# Fitting an antibody Fv to a Leptonema illini Aha1 family protein

The surface this antibody covers combines helices, strands and loops, with tyrosines and a methionine lying among charged and polar side chains. It belongs to an Activator of Hsp90 ATPase 1 family protein from Leptonema illini. All structures and binding outcomes here are computed predictions, and none comes from an assay.

Target sequence: MLIDRTLQKTTVIHATAEAIWDALINPAKIKEYLYGTDTECDWKKGSPLVFRGQYEGHTYEDRGTILDIETGRSLSYSYWSSMSPLPDLPENYATVSFQLLPANGAVTLQLTQRGFTSEEGFSHSDTGWDQVLQKLKEIAER

Starting Fv: VH: EVQLQQSGTVLARPGASVKMSCEASGYSYAFRIFHWVKQRPGQGLEWIGAIVPSKGETSYIQKFKGKAKLTAVTSTTSVYMELSSLTNEDSAVYYCTLRIFRFFLDYWGQGTLVTVSA VL: EIVLTQSPVTLSVTPGDSVSLSCRASRDVSIFVHWFQQTSHESPRLLIKYSLPSDSGIPSRFSGSGSGTDFTLSINSVETEDFGMYFCQQIYDKDKTFGGGTKLEIK

In silico complex, binder last:
């Protein structure tokens, strides 16, 4: 059952929108900040999005769909983890969104996530996105 | 915040068995892996084994097969390790750790001291 | 089982020095190596997951690199709180072996 919690993160990145966009969609860079995860996606509205990897000898295959995409500006996708206790059904997918907002010689990257089913899931993502966004910022600013 | 609370210090004689516990609180994500790690005084870390409570899976490094037994209670967030046929070599601190899929977070308990003496 | 060999066993340095700690696996473990720090009597602390800091509280002077069989933990400009033990661990297979450790001590 969904809870009414929206996660929001804002990260100021001193790089071009193009460099940040590359970090968001380039499988080689995603692999760097998502713990060796292999990403498969055509990056078009309606495209399947698949994240594959292994965690301590256990394989995972997380899935989603690109809901909306404007190259260099915004990306939104649905997301379900193969490690979730909930079945792979549309109602169990979260929505993850990124927006790039250029201002003052930098770019603000906004992350929004909705579709949490528990306060524990919210807290887990709240902690986890901080680490991921910090690494993404470092990669983009190289 | 996730916290791991381990059971208290054990004083035991050679040949006995000890069962220690590790309880996770503040988090109950579906897929979790509990690890047990041995550290003798002034020595390095030895991985003992792991248990995945949701799947009932256990694994042990060869040295600890038959020495350690990992169990879990499926209705709680508690795991246990039993050490059998204790010797002086089993005197150590035993850590439990919890690794949670998604962002790969890692948590450590405070350790359980086991002292085996004649 | 996969054996991890850490070198040097002991590394004596002055605060401000930059150092590299080595971890070599007996066979290919891809990127799947963790690094732990133990600077007190307390539980070890996860510093590096593969090549990434474990959380936002890890100082930027710590970094990890490597894949296959050769892995490095780098510490740029060692600080006094960094002295202690460092362990690598492979998590490639279900037997999560540790290296023997490197002691980082003040010169």

Binder residues carry HC or LC for the heavy or light chain, and unlabelled residues are the target's. Numbering is sequential along each chain. Each variant is built on, and compared with, the best design so far, called the baseline.

At the start, HC Phe101 lies against Tyr55, Tyr60 and Met83, while HC Phe103 rests on the helix bearing His124. HC His35, HC Arg99 and LC Lys96 converge on Glu56.

## 1. HC H35Y and HC E57Q

This pair comes out far behind in the prediction. HC His35 hydrogen-bonds to Glu56 in the baseline, whereas HC Glu57 only grazes His58. A bulkier tyrosine may crowd the Glu56 site, but the variant has no reliable placement to check this against.

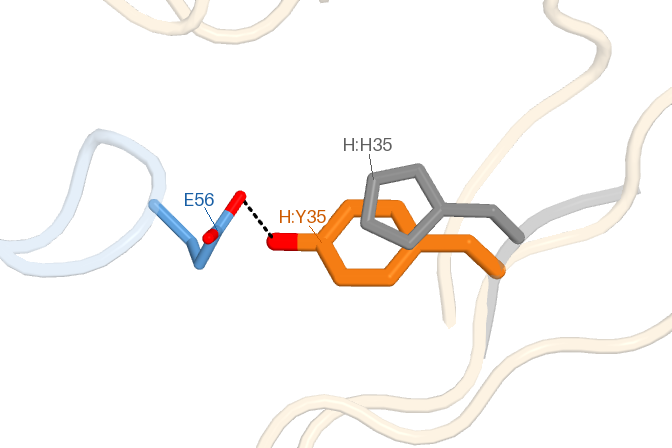
HC H35Y near Glu56, with the old side chain gray, the new one orange and the target's residues blue. Throughout, dashed lines are the polar contacts of just the one model drawn; the description keeps to bonds found in a majority of the models.

## 2. HC S28H and LC I31K

The prediction puts these edits behind the baseline. Both positions are peripheral, with HC Ser28 brushing Glu120 and LC Ile31 brushing Tyr35 and Gly36. The modelled complex is too uncertain to reveal a cause.

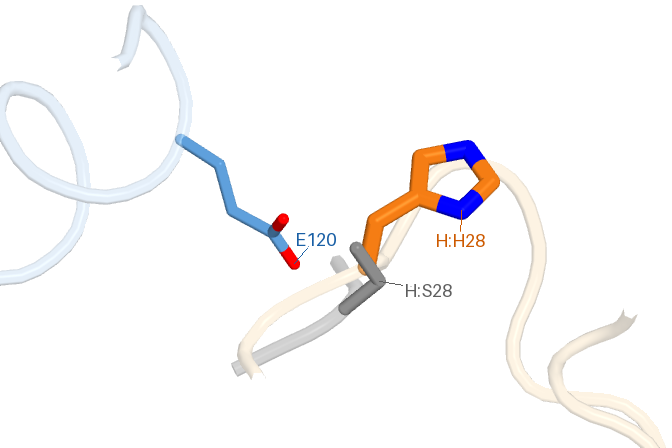
HC S28H beside Glu120.

## 3. HC F103W and LC S56H

This variant comes out about level and is not kept. Tryptophan covers the same helical residues as phenylalanine and adds a hydrogen bond to Ser125, while LC His56 bonds to Asp130. However, HC Arg102 leaves His124 and LC Leu52 leaves Tyr35, which may cancel the gains.

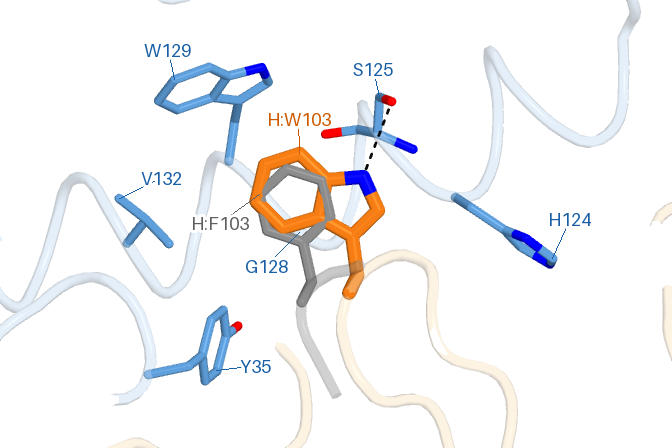
HC F103W against His124, Ser125, Gly128, Trp129 and Val132.

## 4. HC K55R and HC F104Y

Together these come out ahead in the prediction, and both enter the baseline. HC Tyr104 preserves the ring's packing with Tyr35 and Tyr55 and adds a hydrogen bond to the Gln54 backbone. HC Arg55, like the lysine before it, only skims the target. The added hydroxyl is thus the likelier contributor, though the edits are not separated.

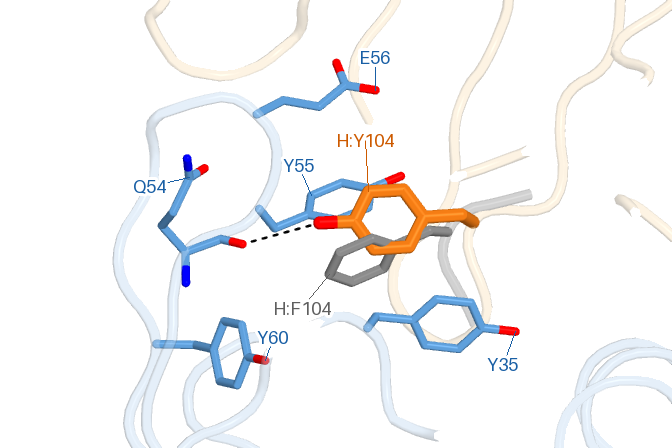
HC F104Y among Tyr35, Gln54 and Tyr55.

## 5. HC Y29Q

The prediction is essentially unchanged, so the tyrosine stays. Glutamine replaces a glancing contact with Pro85 by packing against Leu86 and hydrogen-bonding to Thr117. Meanwhile HC Tyr27 loses Glu120, suggesting an even trade within CDR-H1.

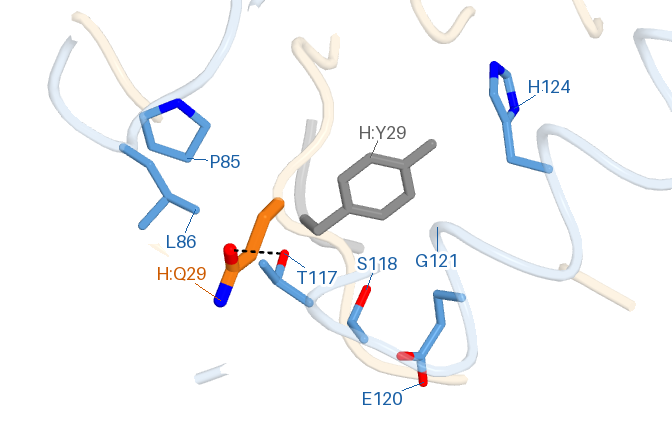
HC Y29Q near Pro85, Leu86 and Thr117.

## 6. HC R99P, HC F103I and LC K49L

These three fall far behind. Proline stays against Glu56 and makes a backbone bond to Tyr55, but cannot replace arginine's salt bridge. HC Ile103 meets His124 and Thr127 without phenylalanine's reach to Trp129 and Val132, and LC Leu49 gives up Tyr35. Any of these losses could matter.

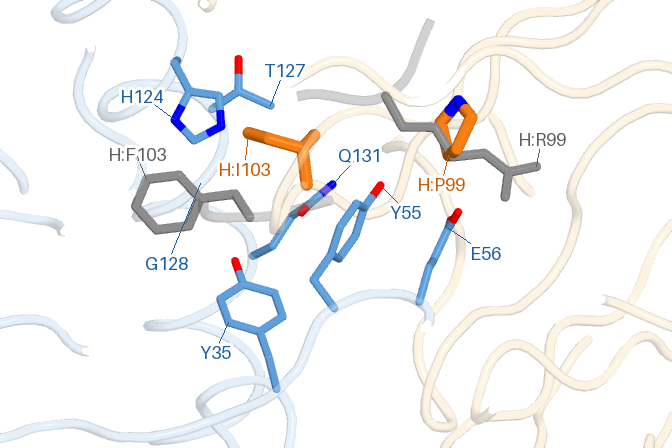
HC F103I and HC R99P with Tyr55, Glu56, His124 and Thr127.

## 7. HC Y29F, LC L52S and LC D93L

In the prediction, this variant trails by a wide margin. The short LC Ser52 hardly reaches Lys135, where leucine packs. HC Phe29 loses a faint Pro85 contact, and LC Leu93 remains marginal beside Glu56 and Gly57. Hydrogen bonds from HC Arg102 to His124 and HC Tyr104 to Gln54 also disappear, so some of the cost may be indirect.

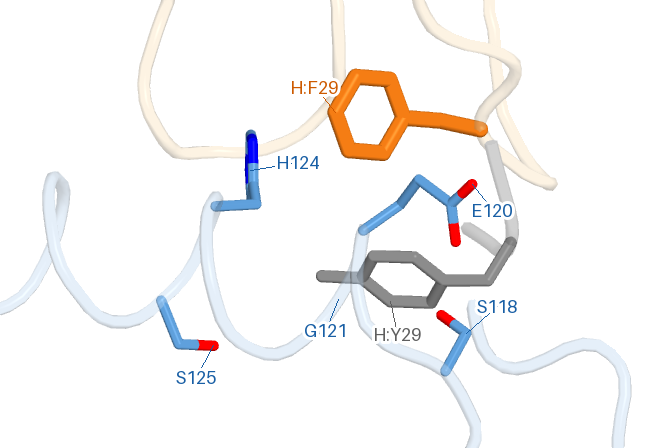
HC Y29F near Glu120, Gly121 and His124.

## 8. HC Y27R, HC F31M and HC F101I

Replacing these three aromatics leaves the variant far behind. HC Met31 loses Tyr55 and HC Ile101 loses Tyr60, although both keep Met83. New backbone hydrogen bonds link HC Arg27 to Glu120 and HC Met31 to Met83, and HC Arg32 forms a salt bridge with Glu120. These polar gains apparently cannot replace rings lying against the target's tyrosines.

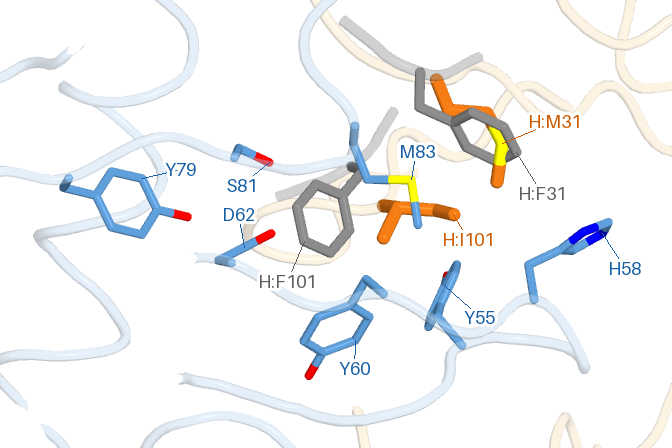
HC F101I and HC F31M beside Tyr55, His58, Tyr60 and Met83.

## 9. HC Y104Q

This single edit comes out behind in the prediction. Glutamine packs with and hydrogen-bonds to Gln131, abandoning Tyr35, Tyr55 and the Gln54 backbone. Since phenylalanine and tyrosine both pack against those tyrosines, the position seems to need a ring more than just a polar group.

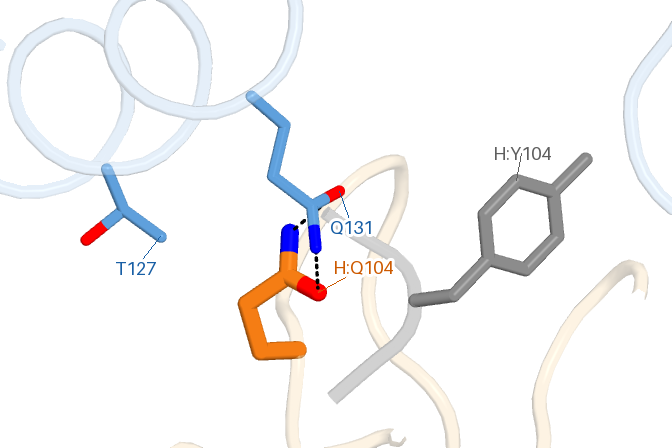
HC Y104Q near Thr127 and Gln131, with the old binder laid onto the new pose.

## 10. LC L52A

Trimming this leucine puts the variant behind. Alanine no longer reaches Lys135, HC Tyr104 loses its bond to Gln54, and HC Leu105 leaves Thr127. A larger nonpolar side chain here may steady the Fv by resting on the lysine's hydrocarbon stem.

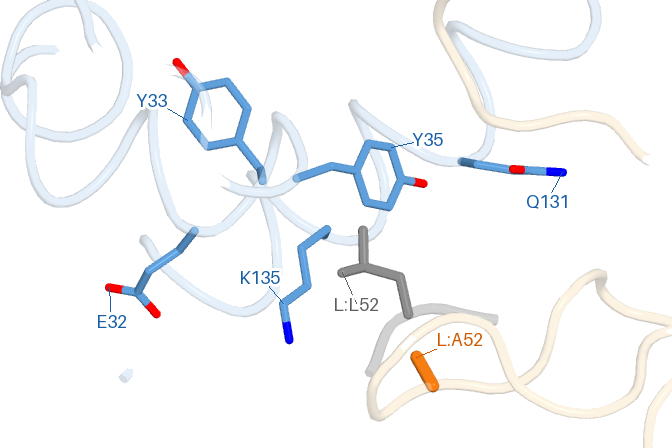
LC L52A near Glu32, Tyr35 and Lys135.

## 11. HC I33L and HC F103L

The prediction places this pair far behind. HC Leu33 keeps Glu56 but exchanges Tyr55 for His58. HC Leu103 touches His124 and Thr127, surrendering the ring's contacts with Ser125, Gly128, Trp129 and Val132. Both edits preserve hydrophobicity, so shape probably matters, but neither can be blamed alone.

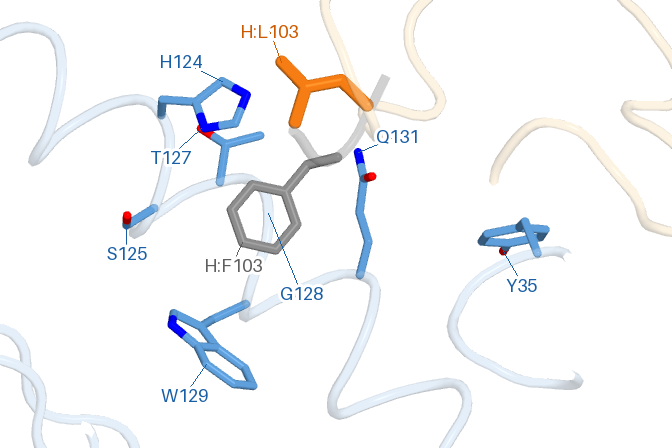
HC F103L with His124, Thr127, Gly128 and Trp129.

## 12. LC F32Y and LC L52R

These edits also come out far behind. LC Tyr32 trades packing against Gln54 for a hydrogen bond to the Tyr35 backbone. LC Arg52 only grazes Gln131 and Lys135, losing leucine's packing. Repulsion between arginine and Lys135 is a plausible contributor.

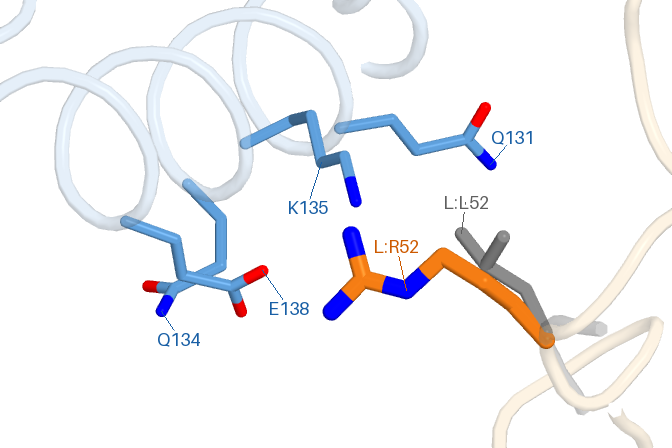
LC L52R near Gln131 and Lys135, with the old binder laid onto the new pose.

## 13. LC P53D

Aspartate comes out ahead in the prediction and joins the baseline. Where proline merely brushes Gln131, LC Asp53 hydrogen-bonds to Tyr35 and forms a salt bridge with Lys135. A carboxylate suits both the hydroxyl and the positive charge, which probably explains the gain. Contacts also shift elsewhere: LC Ile31 settles against Tyr35, while HC Arg102 leaves Tyr79.

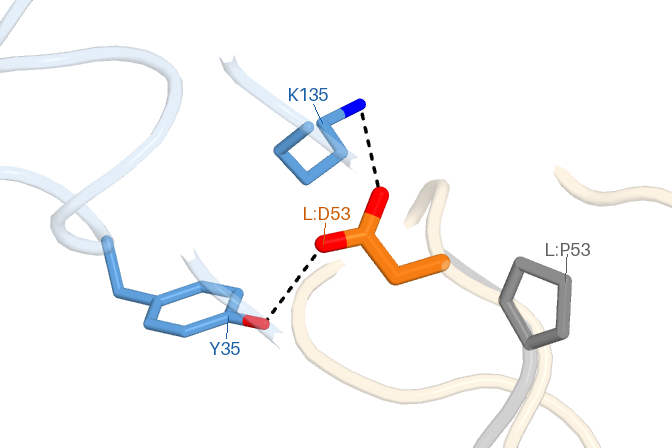
LC P53D with Tyr35 and Lys135, with the old binder laid onto the new pose.

## 14. HC Y29F, HC F101L and LC Y92T

This combination lands far behind. HC Tyr29 by now lies against Pro85, Glu120, Gly121 and His124, and phenylalanine retains only Glu120 and Gly121. HC Leu101 loses Tyr60, just as isoleucine does in variant 8. LC Thr92 also drops the backbone hydrogen bond to Gln54, so the cost may be shared.

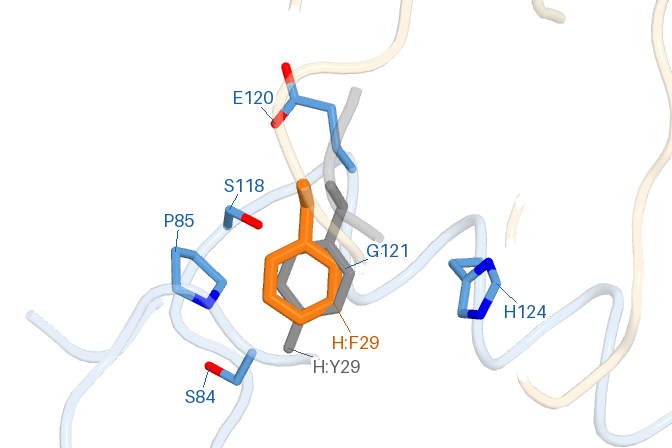
HC Y29F beside Pro85, Glu120, Gly121 and His124.

## 15. HC R99Y, HC F101P and LC K96R

The variant comes out far behind in the prediction. It yields no trustworthy complex, so only the old contacts offer clues. The edits remove the charge paired with Glu56 and the ring against Tyr55, Tyr60 and Met83, and replace the lysine bonded to the Glu56 backbone.

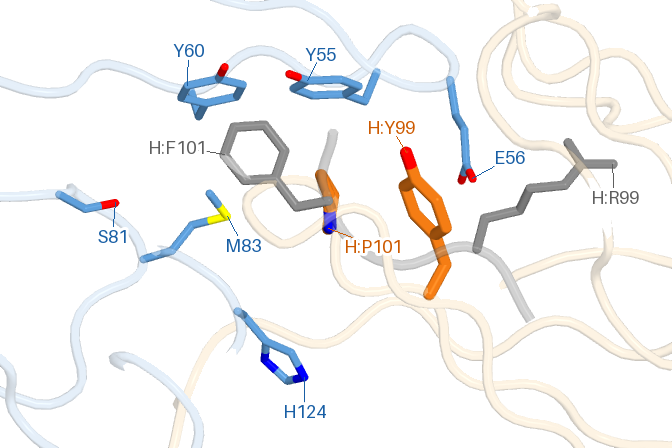
HC F101P and HC R99Y with Tyr55, Glu56, Tyr60 and Met83.

## 16. HC A30G, LC L52Y and LC K96T

The prediction puts this trio ahead, and all three carry forward. LC Leu52 has no lasting contact in this baseline, whereas tyrosine reaches the Glu32 backbone with a hydrogen bond. HC Gly30 gives up alanine's packing with His124, and LC Thr96 stays against Glu56 without lysine's hydrogen bond. The new Glu32 bond and added packing of LC Asp53 against Tyr35 may outweigh those losses, though no edit is isolated.

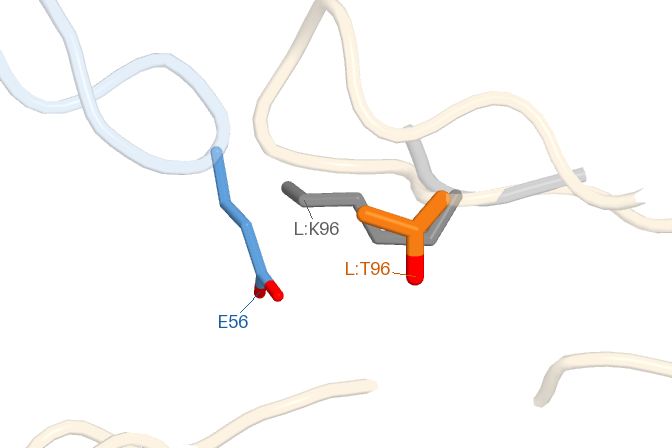
LC K96T beside Glu56.

## 17. HC R32L and HC F103L

This pair comes out ahead in the prediction and is kept. Neither arginine nor leucine at HC position 32 holds a steady target contact. HC Phe103 now packs only against His124 and Thr127, which leucine also covers. The swap therefore sacrifices less than in variant 11, where the baseline and companion edit differ. HC Tyr104 gains Gln131 while HC Arg99 and HC Ile100 lose contacts with Tyr55, leaving no clear explanation for the improvement.

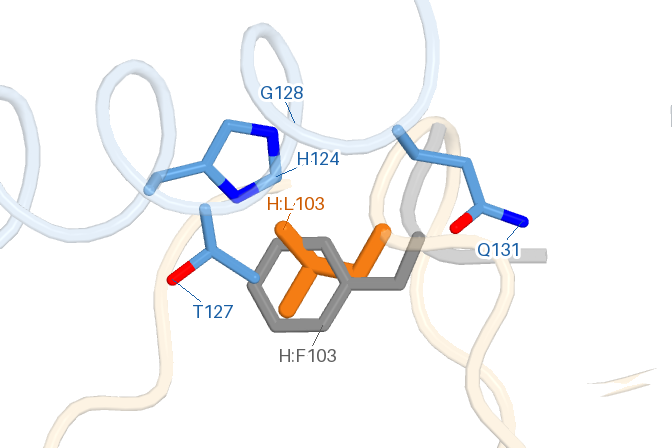
HC F103L against His124 and Thr127.

## The resulting design and what the target favors

Variant 17 is the best overall, far ahead of the start in the prediction and with a confidently modelled interface. It carries HC A30G, R32L, K55R, F103L and F104Y, together with LC L52Y, P53D and K96T.

Final Fv: VH: EVQLQQSGTVLARPGASVKMSCEASGYSYGFLIFHWVKQRPGQGLEWIGAIVPSRGETSYIQKFKGKAKLTAVTSTTSVYMELSSLTNEDSAVYYCTLRIFRLYLDYWGQGTLVTVSA VL: EIVLTQSPVTLSVTPGDSVSLSCRASRDVSIFVHWFQQTSHESPRLLIKYSYDSDSGIPSRFSGSGSGTDFTLSINSVETEDFGMYFCQQIYDKDTTFGGGTKLEIK

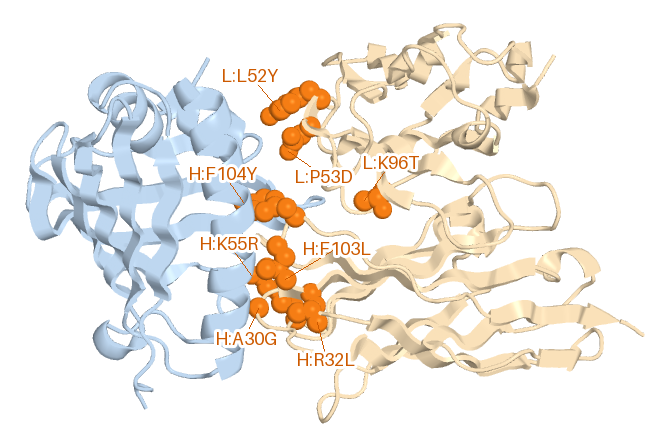
The whole final complex, with the target pale blue, the binder pale orange and side chains that differ from the start as orange spheres.

The predictions favor an aromatic core: HC Phe101 against Tyr55, Tyr60 and Met83, HC Phe31 against His58 and Met83, and HC Tyr104, which ends up against Tyr35, Gln131 and Val132. Around His124 they favor HC Tyr29 and a hydrophobic side chain at HC position 103, where leucine suffices in the final setting. Every baseline surrounds Glu56 with packing from HC Ile33, a hydrogen bond from HC His35 and the positive charge of HC Arg99.

On the light chain, the predictions favor an acid at LC position 53, facing Tyr35 and Lys135, and a large uncharged neighbor at LC position 52. The cleanest evidence comes from the single edits at those two positions and at HC position 104, while most other preferences are inferred from combined edits. On that basis, the changes to avoid are removing the core rings, disturbing the heavy-chain partners of Glu56, and placing a very small or positively charged side chain beside Lys135.